Client: The target is a glyoxalase/bleomycin resistance/dioxygenase family protein from Eubacteriales, and the binder is an antibody Fv, with each chain numbered sequentially.
Target sequence: MRIKGIDHVTINLKDVARSLWFYGELLGFERLPDVDMGDHLLRYFALPGGGRLELTEYRYETADCGDTATDKGRARHLAFEVEDVYALEKKLTDAGYLFHVPVSHVEKLGFSGGLTRDPNGFELEFLQYD
Starting design, VH then VL: VH: EVQLVESGGGLIQPGGSLRLSCVVSGFTSRYYDDSWIRQAPGKGLEWVSVIYSKNYTYYADSVKGRFTISRDSSQNTLYLQMNSLRAEDTAVYYCARSHRAIDAWGQGTLVTVSS VL: DIQMTQSPSPLSASVGDRVTITCQASQDIYKLLNWYQQKPGKAPKLLIHDASKLQAGVPSRFSGSGSGTDFTFTISSLQPEDIATYYCQQTLDWPRTFGGGTKVEIK

Structure prediction before any mutation:
């Protein structure tokens, strides 16, 4: 018996409208139908290469987790491989999404990449291999 | 190219029933939702019902309990069963398929509810 | 439900005029707004998605702008074939509500 792959990754939504625009229009992911679970709504995007991004919207007040990128046990970021990471950096920066780690070549890892945050404060990495 | 063709409209008395059908062809996307959208004479567009993956459905409050949306097992035919029809249900009924925006509409079928 | 308020309705203008239609959402929808054109006797046609992105084949005289709650649709130089009713639609939530429509007529 074998694991067949990643089915989805979940991010809890802070800003629903901006997140749907960010992943759909800005990043170009295909929006999939929502699923209403009663006390929360699941919003989906298809990821290139398979799997889905699941964005969870709770219908009640929940805590804002803040910036905990280095805390032990925290899932830090999701990384996307892209065709042209400098062009992507410009596109995102022009849309107001600052890269707190600007795109640069990382010799030890053999790629150019950088880090930004989505509208929920969730850290995203974009990279392009040599 | 996606094409949608509605049928089943006509003249019916209040309290009557009709079943609308919509045949979908040329569809290429893996993911979609299907809707019925109506337009009363001289009025704007009103969403009536939607069905999407795993048969999750939504109904406008004005039709809830009276209308039922469904799809056949092939998902090539969309239905709207309309019961207990009222004069205010008089409209052109469009079927539509979408995954980001409504990018394919049928031509519409007229339902007239009148004594 | 998210309410969408369109104005003006109706609108009369001359060929060559700049036409502006506004749409206001009852809550912040960011840029999750589409514009449709419906010519008399025809089904609606998508012109603009995500507030400002023109669909392929749509003439460049059509444009959209706005973010948040206030949105604008513009025809830079009205043509005779632009006689239609124009609808905005929010795509944040179900029901994906339409504005009331703006009927554009030629003087």
């Amino acid at each position: 018996m074998r694991i067949k792959g990643i089915d989805h990754v979940t991010i809890n939504l802070k800003d629903v409208a901006r997140s749907l625009w960010f992943y759909g229009e800005l990043l170009g992911f295909e929006r999939l139908p929502d699923v209403d679970m009663g006390d929360h709504l699941l919003r989906y995007f298809a990821l290139p290469g398979g799997g889905r991004l699941e964005l969870t919207e709770y219908r009640y007040e929940t805590a804002d987790c803040g910036d905990t990128a280095t805390d032990k046990g925290r899932a830090r970021h999701l990384a996307f491989e892209v065709e042209d990471v400098y062009a992507l950096e410009k596109k995102l920066t022009d849309a107001g999404y600052l890269f707190h780690v600007p795109v640069s070549h990382v010799e030890k890892l053999g790629f150019s990449g950088g880090l930004t945050r989505d509208p929920n404060g969730f850290e995203l990495e974009f990279l392009q291999y040599d | 190219e996606v094409q949608l063709v509605e049928s089943g409209g006509g003249l019916i008395q209040p309290g009557g029933s009709l079943r609308l059908s919509c045949v979908v062809s040329g569809f290429t996307s893996r993911y979609y939702d299907d809707s019925w959208i109506r337009q009363a004479p001289g009025k704007g567009l009103e969403w009536v019902s939607v069905i999407y993956s795993k048969n999750y459905t939504y109904y406008a409050d004005s039709v809830k309990g009276r209308f039922t949306i469904s799809r056949d097992s092939s998902q090539n035919t969309l239905y709207l069963q309309m019961n207990s029809l009222r004069a205010e249900d008089t409209a052109v009924y469009y079927c539509a398929r979408s995954h980001r925006a409504i990018d394919a509409w049928g031509q519409g079928t007229l339902v007239t509810v009148s004594s | 439900d998210i309410q969408m308020t369109q104005s003006p309705s109706p609108l009369s203008a001359s060929v060559g005029d700049r036409v502006t239609i506004t749409c206001q959402a009852s809550q912040d929808i960011y840029k999750l707004l589409n514009w449709y054109q419906q010519k008399p006797g025809k089904a609606p046609k998508l012109l603009i998605h995500d507030a400002s992105k023109l669909q392929a084949g749509v003439p460049s005289r059509f444009s959209g702008s706005g973010s948040g709650t206030d949105f604008t649709f513009t025809i830079s130089s009205l043509q005779p074939e632009d006689i239609a009713t124009y609808y905005c639609q929010q795509t944040l939530d179900w029901p994906r509500t339409f504005g009331g429509g703006t009927k554009v007529e030629i003087k």
Every structure and outcome here is computed by a model; none has been tested in an experiment. The first step is L:D28→G + L:D50→L. What do these residues do beforehand, and how does the pair fare?

Consultant: L:D28, in CDR-L1, only grazes target A17. L:D50, in CDR-L2, lies against target W21 and E25, with its negative charge close to that of E25. With both replacements, predicted binding is far weaker, so the starting design remains the parent. The model finds no reliable placement, leaving no new contacts to read. Leucine removes the like charge near E25, so charge alone doesn't explain the drop, and the pair hides which replacement matters.

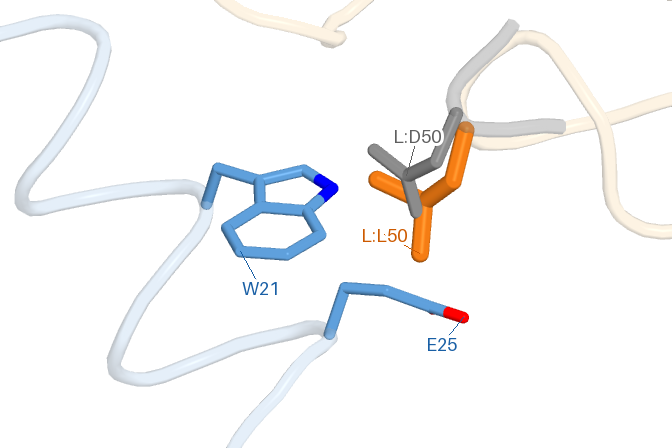
L:D50→L laid onto the parent's pose, with the old side chain gray, the new one orange, and target W21 and E25 blue. In every panel, a dashed line is a polar contact in that particular model; some don't hold up in repeat predictions, and the text doesn't count them.

Client: The next step is H:S53→T + L:D50→K. What happens there?

Consultant: H:S53, in CDR-H2, makes slight contact with target P33, while L:D50 sits beside W21 and E25 as before. Predicted binding drops far below the parent's, which stays in place. Again the model can't settle the complex. Lysine's positive charge might be expected to suit E25, so the contacts don't account for this result.

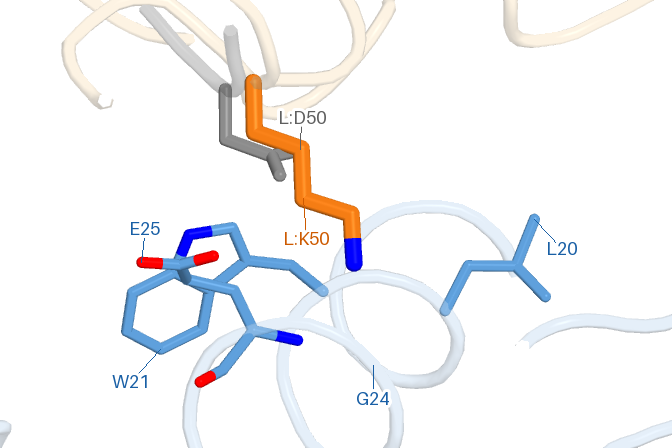
L:D50→K laid onto the parent's pose, near target L20, W21, G24 and E25.

Client: Now L:L32→V + L:L92→R. What do the two leucines contribute?

Consultant: L:L32, in CDR-L1, rests against target A17, L20 and W21. L:L92, in CDR-L3, covers A17 with its side chain, and its backbone hydrogen-bonds to target R43. The double replacement makes predicted binding far weaker and isn't kept. No dependable pose emerges. A likely reason is lost greasy contact, since valine is smaller and arginine is charged, but the two effects can't be separated.

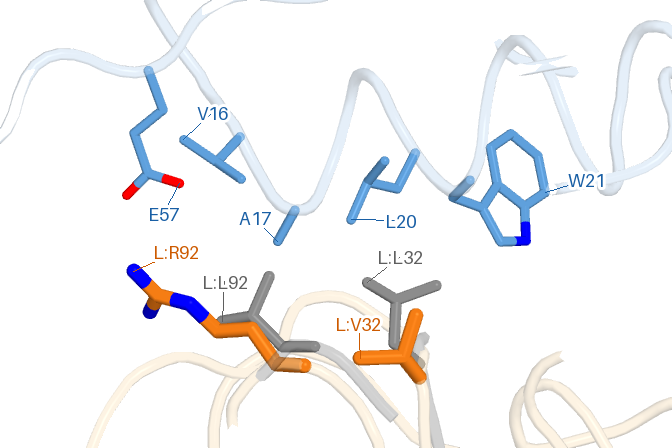
L:L32→V and L:L92→R laid onto the parent's pose, near target V16, A17, L20, W21 and E57.

Client: Next comes a single replacement, L:Y30→H. What is that tyrosine doing?

Consultant: L:Y30, in CDR-L1, lies against target A17, R18 and W21. Once it becomes histidine, predicted binding is far weaker, and the parent is unchanged. The model offers no trustworthy pose. Histidine is smaller but still aromatic, so the contacts don't explain so large a drop.

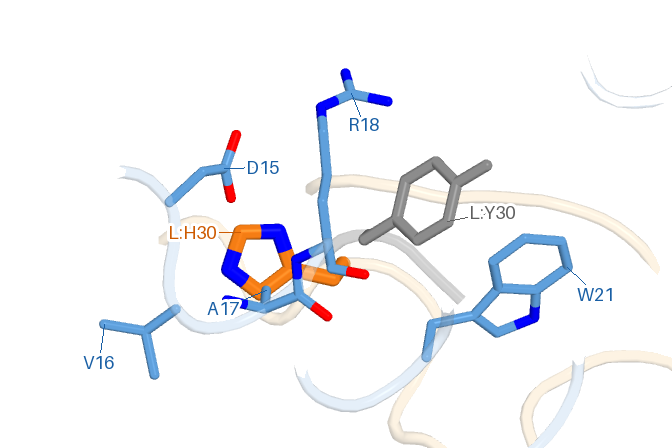
L:Y30→H laid onto the parent's pose, near target D15, V16, A17, R18 and W21.

Client: And H:A101→R + L:D50→G?

Consultant: H:A101, in CDR-H3, has no steady contact with the target, and L:D50 still holds its negative charge close to E25. This time predicted binding is stronger, and both replacements carry forward into a new parent. H:R101 forms a salt bridge with E25, while L:G50 only skims W21 and E25. Elsewhere, H:Y31 now reaches target A46, H:Y58 hydrogen-bonds to the backbone of D34, and L:H49 hydrogen-bonds to E25. The likely logic is charge: one negative group leaves E25's neighborhood and a positive one arrives. How much each replacement contributes is unknown.

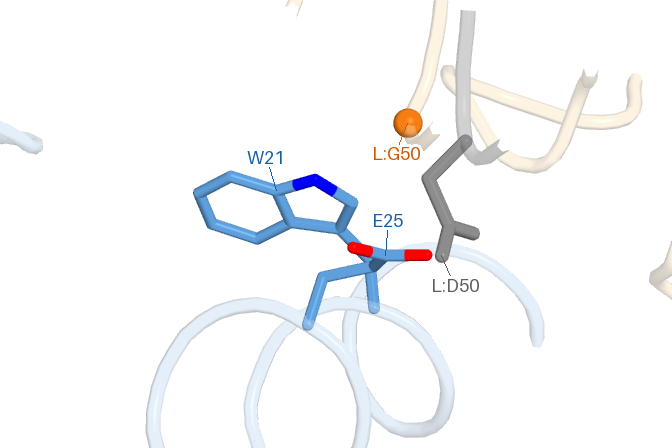
L:D50→G, near target W21 and E25.

Client: On that parent, the step is H:Y58→W. What does it change?

Consultant: H:Y58, in CDR-H2, uses its side chain to hydrogen-bond to the backbone of target D34. Predicted binding is essentially unchanged, so the replacement isn't adopted. H:W58 has no lasting contact with the target, and H:Y52 stops touching L32. Losing these contacts at no visible cost suggests that they add little in this model.

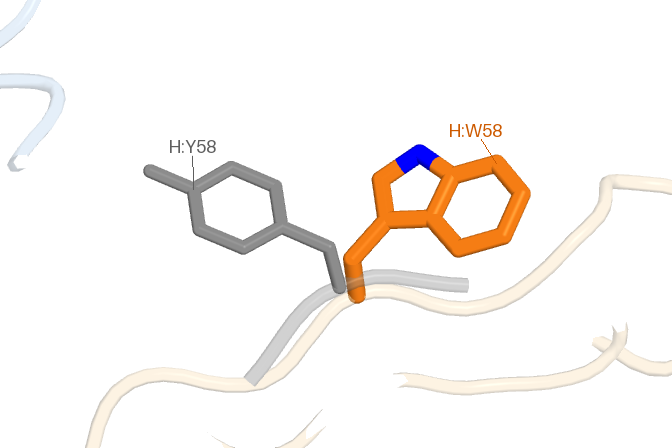
H:Y58→W, with the old binder laid onto the new pose and no target residue close enough to be drawn.

Client: What about L:D93→W?

Consultant: L:D93, in CDR-L3, forms a salt bridge with target R43, though its negative charge also sits close to D34. The tryptophan version has far weaker predicted binding, and the parent stands. Its placement is too uncertain to interpret. Tryptophan is neutral and can't replace the salt bridge, which is probably part of the problem.

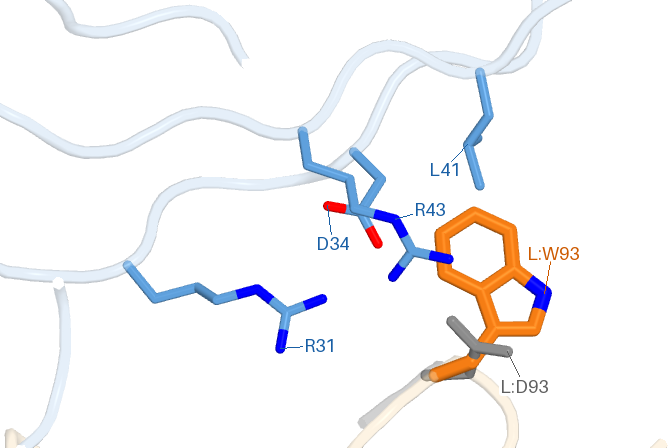
L:D93→W, near target R31, D34, L41 and R43.

Client: The next step joins H:Y32→R + H:Y52→E. Where do these tyrosines sit?

Consultant: H:Y32, in CDR-H1, lightly touches target E30. H:Y52, in CDR-H2, covers L32 and P33. Replacing both leaves predicted binding far weaker, and neither is kept. The model loses its grip on the pose. A charged glutamate is probably a poor partner for the nonpolar L32 and P33, but this pair can't prove it.

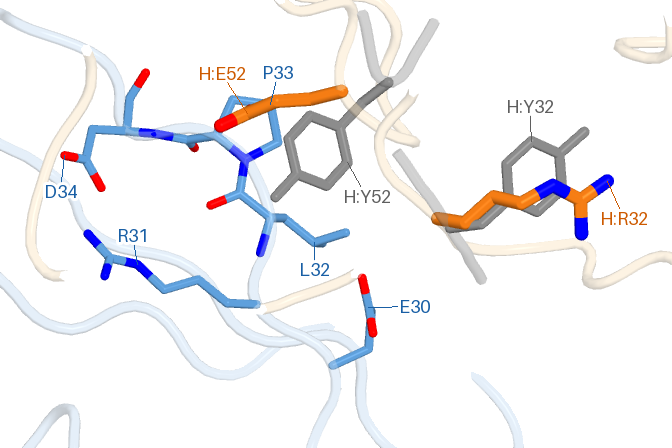
H:Y32→R and H:Y52→E laid onto the parent's pose, near target E30, R31, L32, P33 and D34.

Client: Then H:Y56→D + H:H99→L?

Consultant: H:Y56, in CDR-H2, leans on target P33 and V35. H:H99, in CDR-H3, both touches E30 and hydrogen-bonds to it. Together the replacements put predicted binding far below the parent's, which remains. No clear arrangement survives. Aspartate is small and charged where tyrosine met nonpolar residues, and leucine can't hydrogen-bond through its side chain; either change could be to blame.

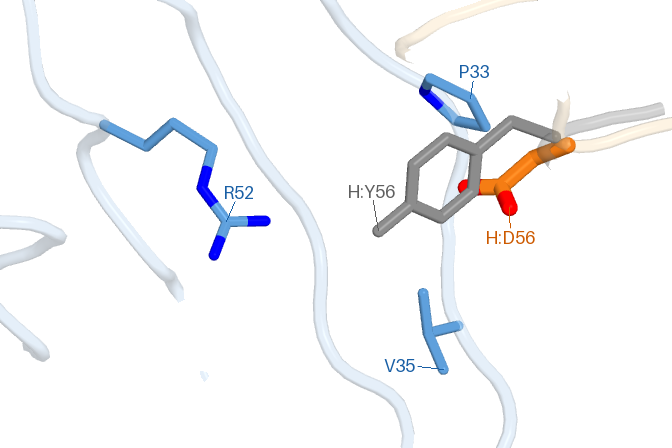
H:Y56→D laid onto the parent's pose, near target P33, V35 and R52.

Client: Now H:Y52→Q, on its own. How does that go?

Consultant: The parent's H:Y52 still covers target L32 and P33. With glutamine there, predicted binding is far weaker, and the parent holds. The model has no settled pose to show. As this replacement stands alone, the loss belongs to position 52, probably because glutamine is polar and lacks an aromatic ring to set against L32 and P33.

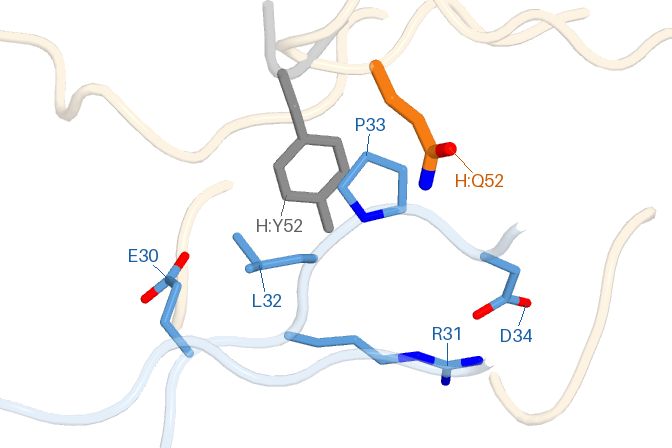
H:Y52→Q, near target E30, R31, L32, P33 and D34.

Client: Next is H:Y31→G + L:L92→G. What do those two hold?

Consultant: H:Y31, in CDR-H1, touches target E30 and A46. L:L92 covers A17, and its backbone hydrogen-bonds to R31 and R43. Predicted binding is weaker, though the fall is smaller than in the steps where the pose is lost, and the parent is retained. The binder shifts. H:G31 keeps only a trace of E30, and L:G92 keeps just the backbone bond to R31. H:S53 gains a hydrogen bond to E30 and L:D93 a salt bridge with R31, but L:L32 comes off A17 and H:Y58 loses its bond to D34. Glycine has no side chain to cover the target, a plausible cause at either site.

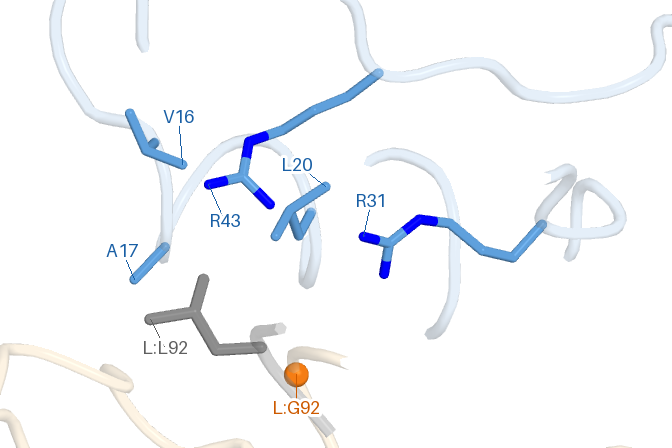
L:L92→G, near target V16, A17, L20, R31 and R43.

Client: And L:D93→Q + L:W94→R?

Consultant: L:D93 forms its salt bridge with target R43, and its neighbor L:W94 has faint contact with P33 and D34. The result is far weaker predicted binding, so nothing carries forward. The pose can't be relied on. Glutamine is neutral, so the salt bridge with R43 can't form, though L:W94→R may also contribute.

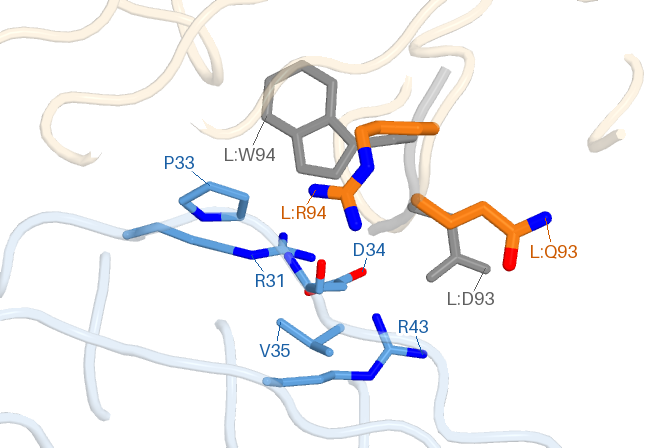
L:D93→Q and L:W94→R laid onto the parent's pose, near target R31, P33, D34, V35 and R43.

Client: The next step is H:Y52→F. What does it do?

Consultant: H:Y52 starts from the same place, against target L32 and P33. Predicted binding is stronger with phenylalanine, which joins the parent. H:F52 keeps both contacts, L:W94 now rests on R31 and D34, and H:Y31 moves off E30. Phenylalanine keeps the aromatic ring but drops the polar hydroxyl, which probably suits these nonpolar neighbors.

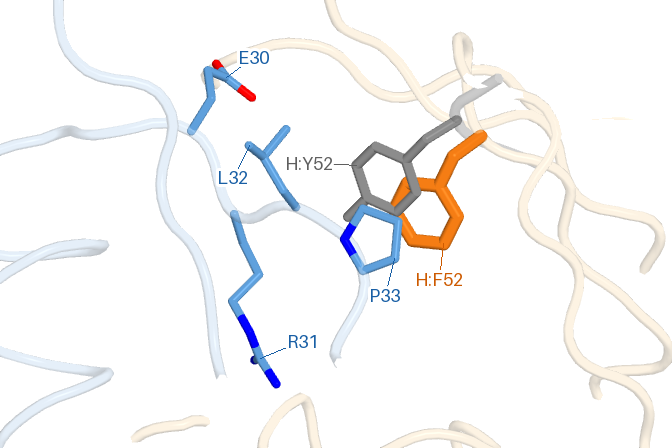
H:Y52→F, near target E30, R31, L32 and P33.

Client: What of L:Y30→N?

Consultant: L:Y30 still lies against target A17, R18 and W21. Asparagine makes predicted binding far weaker, and the parent stays as it is. The model reaches no convincing pose. Asparagine is small, polar and not aromatic, so it probably can't cover this patch.

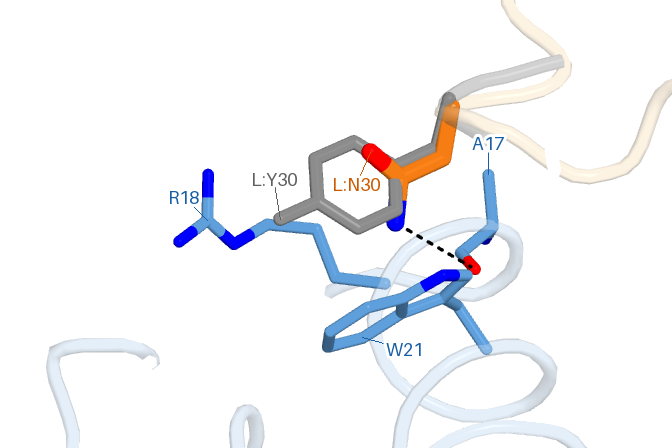
L:Y30→N, near target A17, R18 and W21.

Client: Now H:Y56→H + L:Y30→H. Where does that lead?

Consultant: H:Y56 touches target P33, and L:Y30 covers A17, R18 and W21. Predicted binding is stronger, and both replacements enter the parent. Each histidine keeps its tyrosine's contacts. H:Y31 regains E30, H:R100 no longer rests on it, and H:D33 brings a like charge near it. Histidine's aromatic ring may be enough to hold both places. Why L:H30 is tolerated here but not in the starting design isn't clear from the contacts.

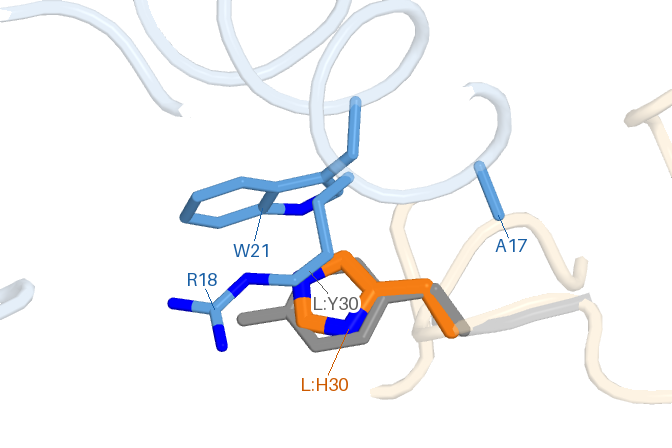
L:Y30→H, near target A17, R18 and W21.

Client: Which design is best overall, and what does this target want from a binder?

Consultant: The best is this latest parent, carrying H:Y52→F, H:Y56→H, H:A101→R, L:Y30→H and L:D50→G. Its predicted binding is far stronger than the starting design's.
Final design, VH then VL: VH: EVQLVESGGGLIQPGGSLRLSCVVSGFTSRYYDDSWIRQAPGKGLEWVSVIFSKNHTYYADSVKGRFTISRDSSQNTLYLQMNSLRAEDTAVYYCARSHRRIDAWGQGTLVTVSS VL: DIQMTQSPSPLSASVGDRVTITCQASQDIHKLLNWYQQKPGKAPKLLIHGASKLQAGVPSRFSGSGSGTDFTFTISSLQPEDIATYYCQQTLDWPRTFGGGTKVEIK

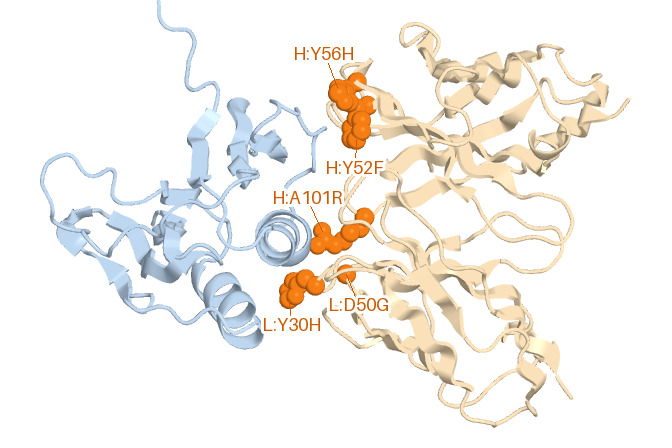
The whole final complex, with the target pale blue, the binder pale orange, and side chains that differ from the start shown as orange spheres.

Consultant: The predictions favor a nonpolar aromatic at H:52, against target L32 and P33: phenylalanine beats tyrosine, and glutamine fails alone. At L:30, facing A17, R18 and W21, they favor an aromatic side chain; asparagine fails, while histidine depends on context. L:D93 should stay acidic to pair with R43.

Other lessons are less certain, because the edits came in pairs. Arginine at H:101 with glycine at L:50 suits E25, whereas leucine or lysine at L:50 fails in company. Leucines at L:32 and L:92 and an aromatic at H:31 look worth keeping. H:56 accepts histidine, but aspartate there fails alongside another change. H:58 appears tolerant. Above all, avoid small or polar replacements where aromatic rings cover the target, and avoid adding negative charge near E25.